The binder covers a patch of a bacterial DUF4160 domain-containing protein where strands and loops present aromatic and other greasy side chains among polar and charged groups.

Target sequence: MKSLKHEEVDTQGGLFEMANLSPKRTGLPFVVWISPKAGARHDVRVKVSKSPKVHPSELIAIAIRPDVHEVGSNKMSAGDLAILKKWIAANYDVIVKYWDGEIECTEDAIAALKPID

Starting binder, a helical miniprotein of 73 residues: DEIKEEIEILKKLLKKESFTRKDFRRAVRDYVRFLASVERQFKSFARNLGEEENDSNFRLFLEIYVIFLEDQL

Co-folded model of the target and the binder:
Amino acid sequence: MKSLKHEEVDTQGGLFEMANLSPKRTGLPFVVWISPKAGARHDVRVKVSKSPKVHPSELIAIAIRPDVHEVGSNKMSAGDLAILKKWIAANYDVIVKYWDGEIECTEDAIAALKPID
Amino acid sequence: DEIKEEIEILKKLLKKESFTRKDFRRAVRDYVRFLASVERQFKSFARNLGEEENDSNFRLFLEIYVIFLEDQL
């Protein structure tokens, strides 16, 4: 679409960004991804992968409310899910604020996140 | 519906067996802000995960990015 090629259209539609969080930053034994809602039709999710060298087909989508659970066919081990729940609880406000657009800057969202012990 | 168009462009590129970052820039040359955003995010991806900024890792980044963009529909 030619209208999407001009600055005025891109400004109105916004640019989608996402944050990738290494195990070193989070204290988790896997990579975590968070994003804004933007145009999504579902509620807030995070995604996880078992290694830094992620295969897209192995990403696990995780809903965080009303409770933390996997969405889709890929599942986490019970132990990994439990530690993820701990990290989500510690960072719930930041994750939701980034999703809701209250934190617009990706770098600010990353800086506000806390690692788990 | 700019998100759908962005997805279609990226998927067309991803259908190729291989492509370079130059191929990407050519495919989105008229989408100046989108091009700049994707390349900035790839640089951040590579830095945060300790990966090289090569064509293979760029493809991996785009595959993940499309998954997130599809969530926007």

Every structure and binding outcome here comes from computation, and none is measured. Each design is compared with the parent, the best binder up to that point, and replacements are always in the binder.

Problem: With Glu5Phe, is the binder predicted to become less sticky toward the target?

Solution: Yes, less sticky. Glu5, in the first helix, rests against target Leu4. Phenylalanine might seem a natural partner for leucine, but the variant has no reliably modelled placement, leaving the cause unclear.

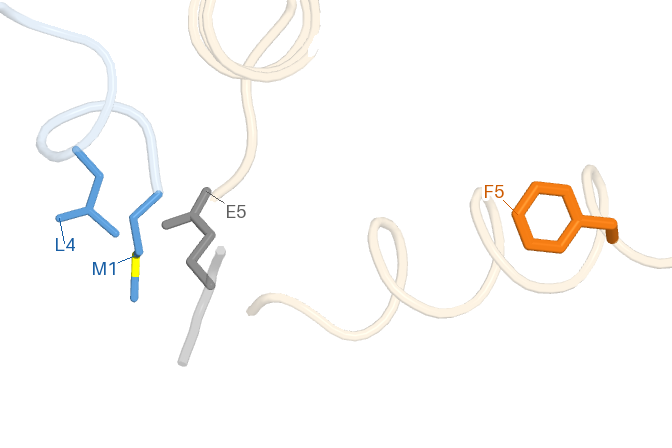
Glu5Phe is laid onto the parent's pose near target Met1 and Leu4, with the old side chain gray, the new one orange and target residues blue. Throughout, dashed lines are the polar contacts of just the one model drawn; a bond that most other predictions lack is treated as absent in the text.

Problem: Does Ile67Leu make the modelled binder stickier?

Solution: No, about equally sticky, so isoleucine stays. In the fourth helix, Ile67 touches target Lys47, Pro56 and Leu59. Leucine keeps just Pro56, which binder Ile64 now also reaches. This spot seems to accept either greasy shape.

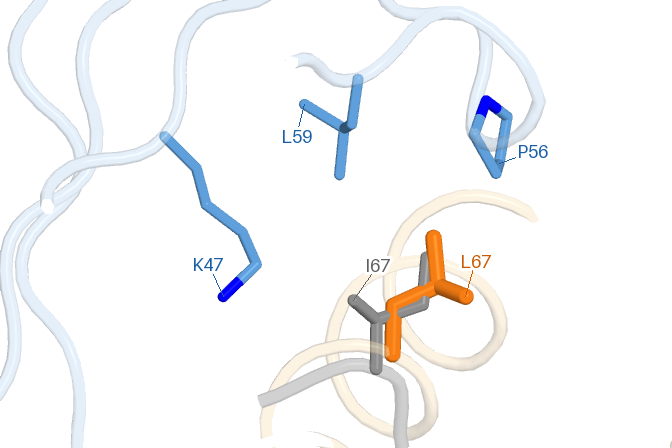
Ile67Leu is shown with target Lys47, Pro56 and Leu59.

Problem: Would Asp30Gly be expected to give a better binder?

Solution: No, an equivalent one, and the parent stands. Asp30, in a loop, leans on target Lys5. Glycine gives that up, while binder Phe45 meets target Val54 and binder Ile64 meets target Pro56. The aspartate's contact appears dispensable.

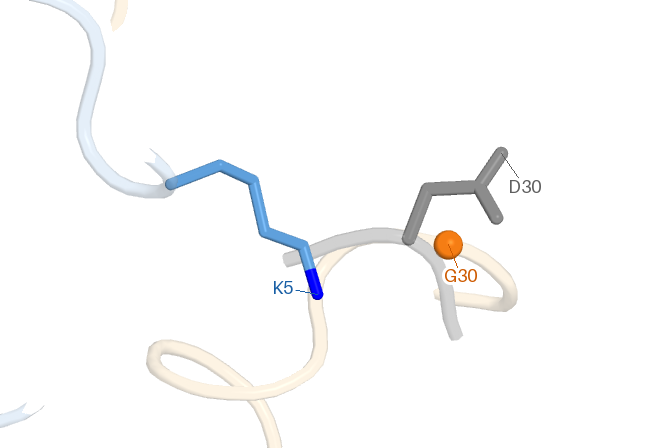
Asp30Gly is shown with target Lys5.

Problem: Does Asn57Tyr reduce the binder's predicted hold?

Solution: Yes, greatly. Asn57, in the fourth helix, hydrogen-bonds to target Lys53. With tyrosine, no dependable arrangement emerges; perhaps the ring is too bulky for a place suited to a small amide.

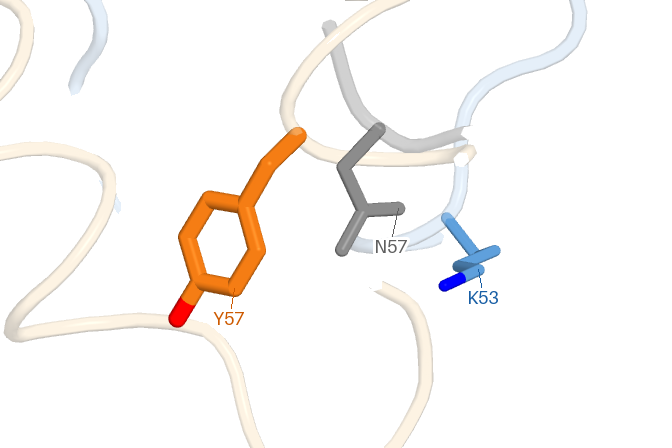
Asn57Tyr is laid onto the parent's pose beside target Lys53.

Problem: Is Gln72Arg predicted to strengthen or weaken binding?

Solution: It is predicted to strengthen it greatly, and becomes the parent. Gln72, ending the fourth helix, touches target Phe16 and hydrogen-bonds to the backbone of target Gly39. Arginine lies against target Phe16, Gly39 and Ala40, and hydrogen-bonds to target Ser35 and the backbone of Pro36 and Lys37. Its reach and hydrogen-bond donors likely suit this loop's oxygen atoms. Binder Asp71 also gains a backbone-to-backbone bond with target Arg41.

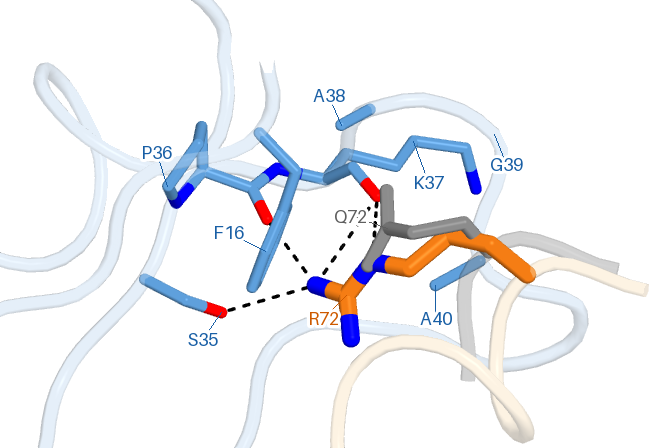
Gln72Arg is shown with target Phe16 and the loop from Ser35 to Ala40.

Problem: Should Glu70His count as a predicted gain in binding?

Solution: No, as a large loss. Glu70, in the fourth helix, hydrogen-bonds to target Arg41 through its backbone, which histidine could also do. The variant cannot be placed with confidence, and the contacts do not say why.

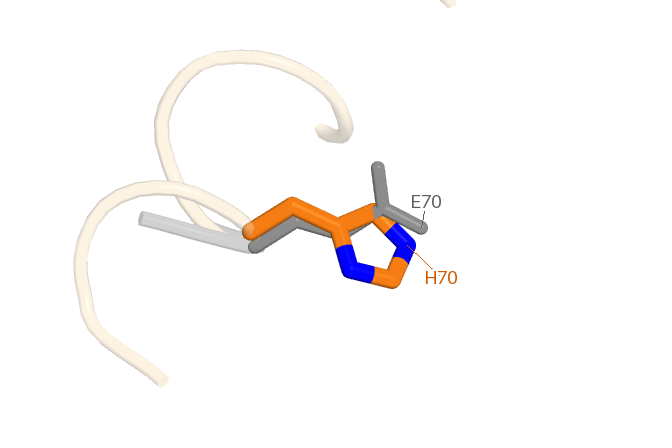
Glu70His is shown with no target residue near enough to draw.

Problem: With Leu69Asn, does the modelled binder become less sticky?

Solution: Yes, less sticky. Both residues touch target Phe16 from the fourth helix, but a polar amide probably covers an aromatic ring less favorably. Binder Asp71 also trades its backbone bond with target Arg41 for contacts with target His42, Arg45 and Lys47.

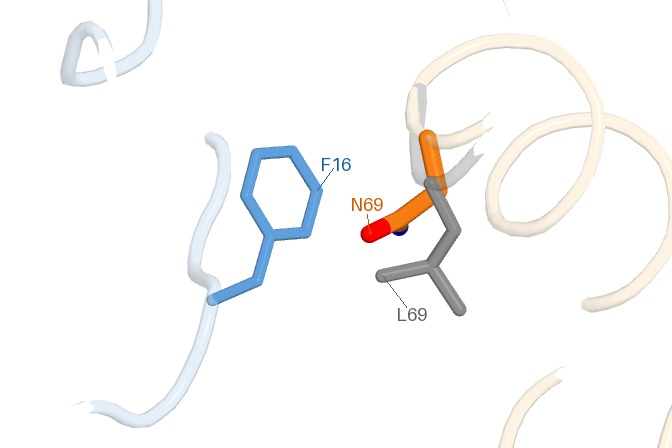
Leu69Asn is shown with target Phe16.

Problem: Is Leu49Phe predicted to make the binder stickier?

Solution: No, less sticky. Leu49, in the third helix, sits against target Ser22, Val31 and Pro52. Phenylalanine keeps these and adds target Asn20, so the rigid ring may fit less comfortably despite touching more.

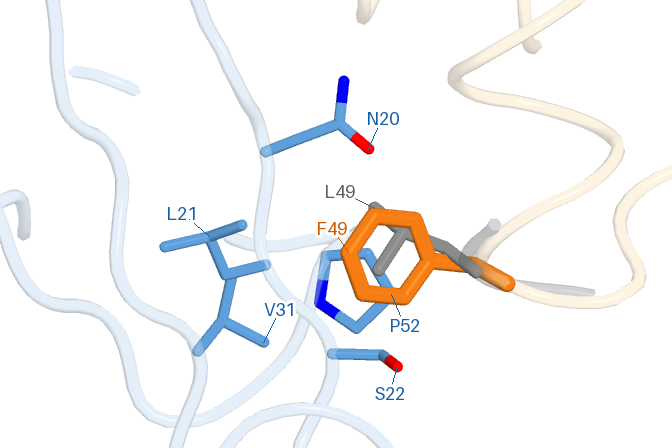
Leu49Phe is shown with target Asn20, Leu21, Ser22, Val31 and Pro52.

Problem: Would Ile64Gln be expected to give a better binder?

Solution: No, a far worse one. Ile64, in the fourth helix, nestles among target Met18, Trp33 and Leu59. The glutamine variant finds no convincing position on the target, plausibly because burying an amide among these greasy groups is costly.

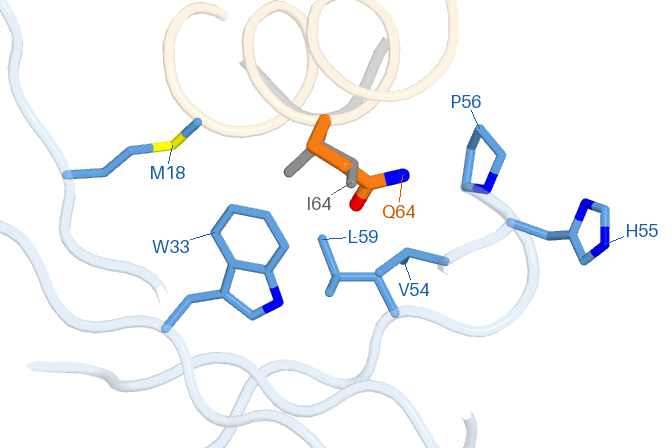
Ile64Gln is shown with target Met18, Trp33, Val54, His55, Pro56 and Leu59.

Problem: Does Arg72Leu reduce the predicted hold?

Solution: Yes, sharply. The complex is no longer modelled reliably. Leucine's side chain cannot make arginine's hydrogen bonds to target Ser35, Pro36 and Lys37. Since glutamine also trails arginine, this loop seems to favor a long, generous hydrogen-bond donor.

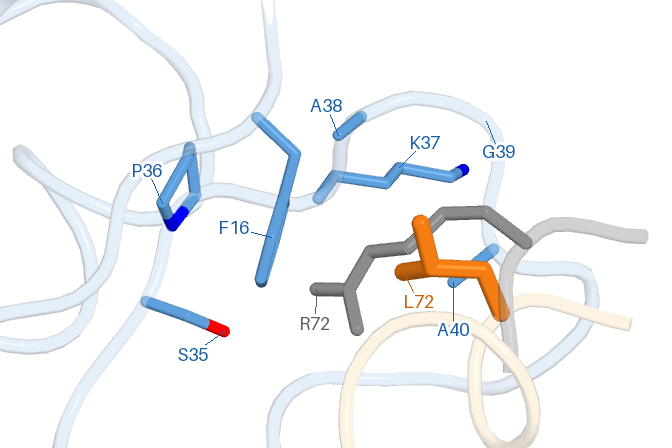
Arg72Leu is shown with target Phe16 and the loop from Ser35 to Ala40.

Problem: Is Phe45Gln predicted to strengthen or weaken binding?

Solution: It is predicted to strengthen it, and is carried forward alongside Arg72. Phe45, in the third helix, simply rests on target Asn20. Glutamine keeps that contact, hydrogen-bonds to the backbone of target Met18, and bonds through its own backbone to target Asn20. Binder Asn57 also regains its bond to target Lys53. An amide likely satisfies exposed backbone that a ring can only cover.

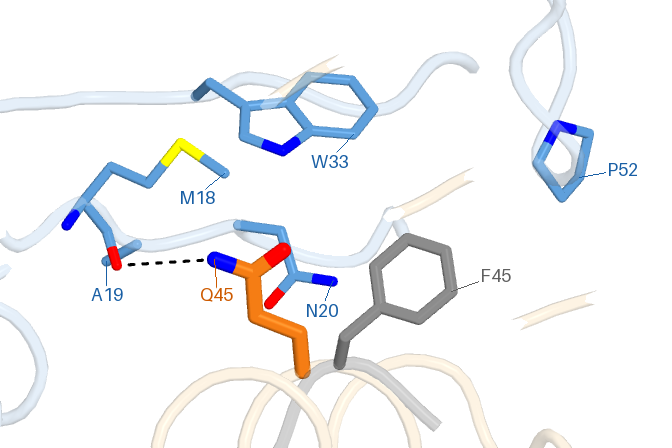
Phe45Gln is shown with target Met18, Ala19, Asn20, Trp33 and Pro52.

Problem: Should Ser37His count as a predicted gain in binding?

Solution: No, as a large loss. Ser37, in the third helix, touches target Leu15. Histidine adds contact with target Glu17 and a hydrogen bond to the backbone of target Phe16. However, binder Arg40 loses its salt bridge to target Glu17, and binder Gln41 and Asn48 lose their bonds to the backbone of target Phe16 and Asn20, respectively. The ring apparently displaces better interactions than it supplies.

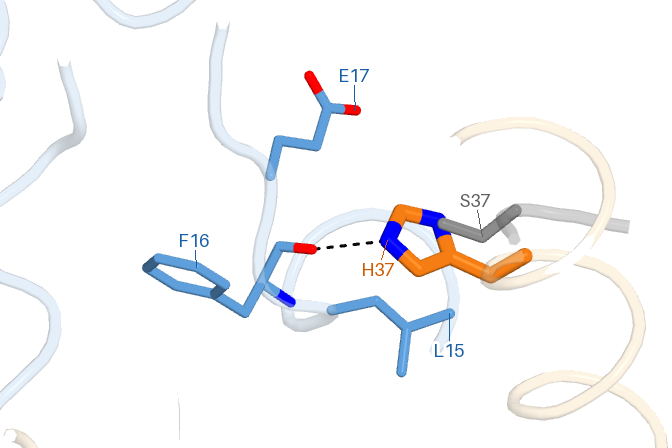
Ser37His is shown with target Leu15, Phe16 and Glu17.

Problem: With Leu60Met, does the modelled binder become less sticky?

Solution: Yes, much less. Both residues meet target Pro56 from the fourth helix. Binder Tyr31 picks up target Met1, while binder Asn48 loses its bond to the backbone of target Asn20. Flexible methionine may seat the helix less firmly, though these shifts hardly explain so large a drop.

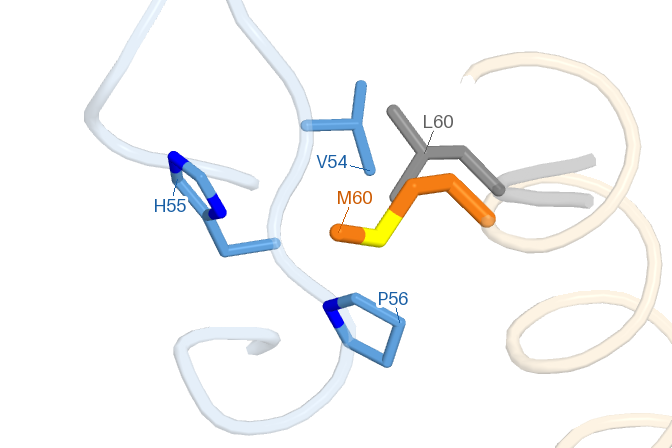
Leu60Met is shown with target Val54, His55 and Pro56.

Problem: Is Tyr31Arg predicted to make the binder stickier?

Solution: No, far less sticky. In this parent, neither residue at this loop position keeps lasting contact with the target. Binder Asn57 loses its bond to target Lys53, but the contacts offer no direct explanation.

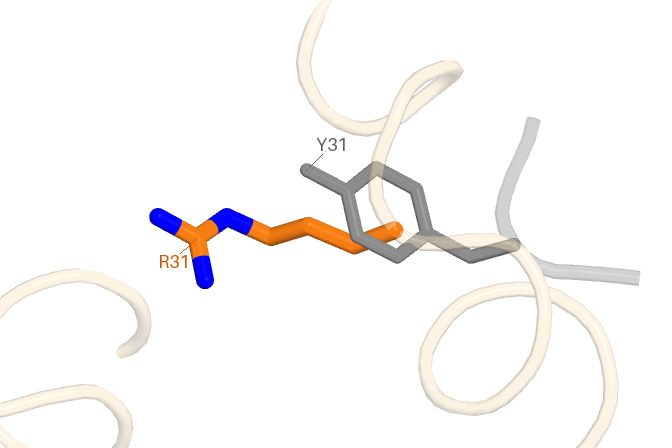
Tyr31Arg is shown with no target residue near enough to draw.

Problem: Would Phe34Trp be expected to give a better binder?

Solution: Yes, a better one, and it becomes the parent. Phe34, in the third helix, lies against target Leu15, whereas tryptophan only grazes target Leu4 and Leu15. Binder Arg72 gains contact and a backbone-directed hydrogen bond with target Ala38, while binder Asn57, Ile64 and Tyr65 lose, respectively, their links to target Lys53, Val54 and the Phe16 backbone. The benefit may be indirect, arising from how the helices settle.

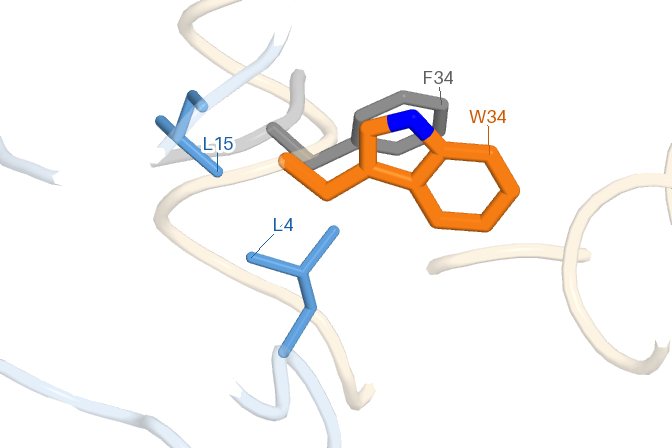
Phe34Trp is shown with target Leu4 and Leu15.

Problem: With Trp34 in place, does Tyr31Arg reduce the predicted hold?

Solution: Yes, the hold is reduced. Tyr31 now touches target Leu4, and arginine makes no stable contact. Binder Ile64 regains target Val54, but binder Arg72 loses its bond to the backbone of target Ala38. Because arginine does worse whether or not tyrosine touches the target, the ring may support the binder's own shape.

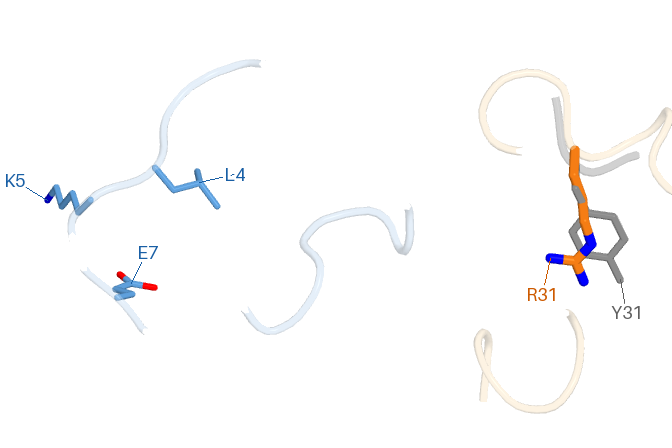
Tyr31Arg is shown with target Leu4, Lys5 and Glu7.

Problem: Is Asp30Tyr predicted to strengthen or weaken binding?

Solution: It is predicted to weaken it greatly. Asp30 has no persistent contact in this parent, while tyrosine reaches target His6. Binder Trp34 gains target Gly14, and binder Ser37 loses target Leu15. Glycine's neutrality in an earlier parent suggests that added bulk is the trouble, more than lost charge.

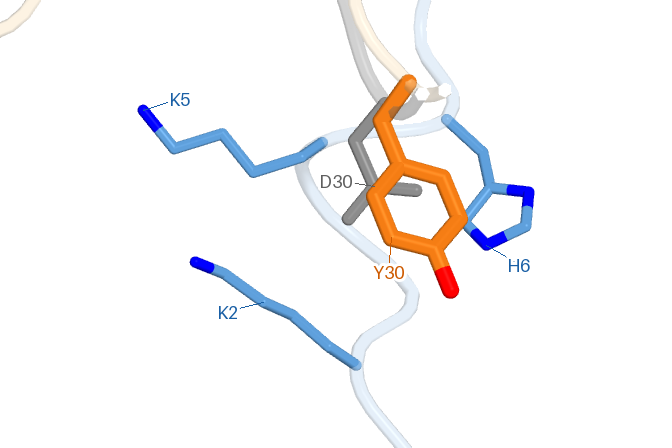
Asp30Tyr is shown with target Lys2, Lys5 and His6.

Problem: Should Phe61Trp count as a predicted gain in binding?

Solution: No, as a large loss. Phe61, in the fourth helix, rests on target Met18, and tryptophan also reaches target Trp33. Binder Gln45 swaps a hydrogen bond with target Trp33 for one with target Asn20, and binder Arg72 stops leaning on target Ala38. Despite new contacts from binder Leu49 and Glu51, the larger ring probably crowds a well-fitted site.

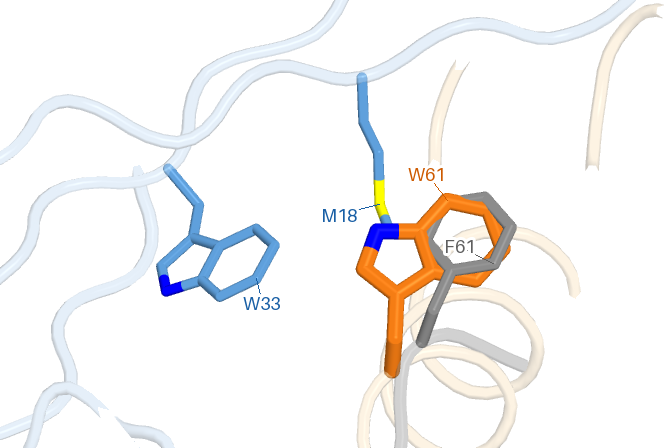
Phe61Trp is shown with target Met18 and Trp33.

The best design overall is Phe34Trp/Phe45Gln/Gln72Arg, predicted to bind far better than the start, with a confidently modelled interface.

Final binder: DEIKEEIEILKKLLKKESFTRKDFRRAVRDYVRWLASVERQFKSQARNLGEEENDSNFRLFLEIYVIFLEDRL

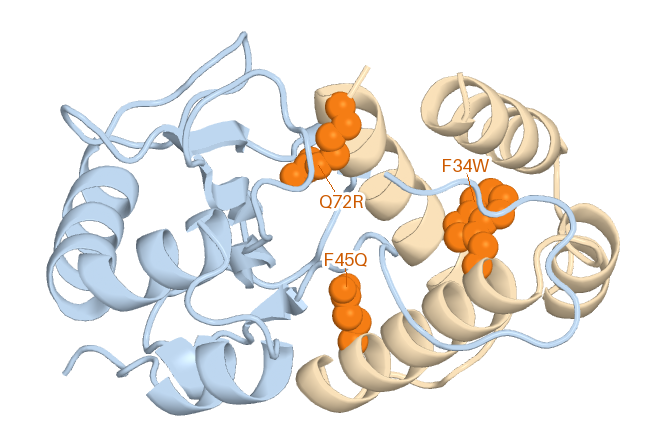
The final complex shows the target in pale blue, the binder in pale orange and the side chains that differ from the start as orange spheres.

The predictions favor a greasy fourth-helix face over target Phe16, Met18, Trp33 and Pro56. It comprises binder Leu60, Phe61, Ile64, Leu69 and either isoleucine or leucine at 67, along with the untested Tyr65 and Phe68. Around it, they favor polar side chains that reach the target's backbone: above all binder Arg72 at the loop beginning with target Ser35, and binder Gln45 beside target Met18. Binder Arg40, Gln41, Asn48 and Asp71 add salt bridges and hydrogen bonds, though none is varied here.

They also favor binder Tyr31, Trp34, Glu5 and Glu70, for less evident reasons. The changes to avoid are amides at binder positions 64 and 69, leucine at 72, methionine at 60, and added bulk at 30, 37, 49, 57 or 61, even where the larger residue touches more of the target.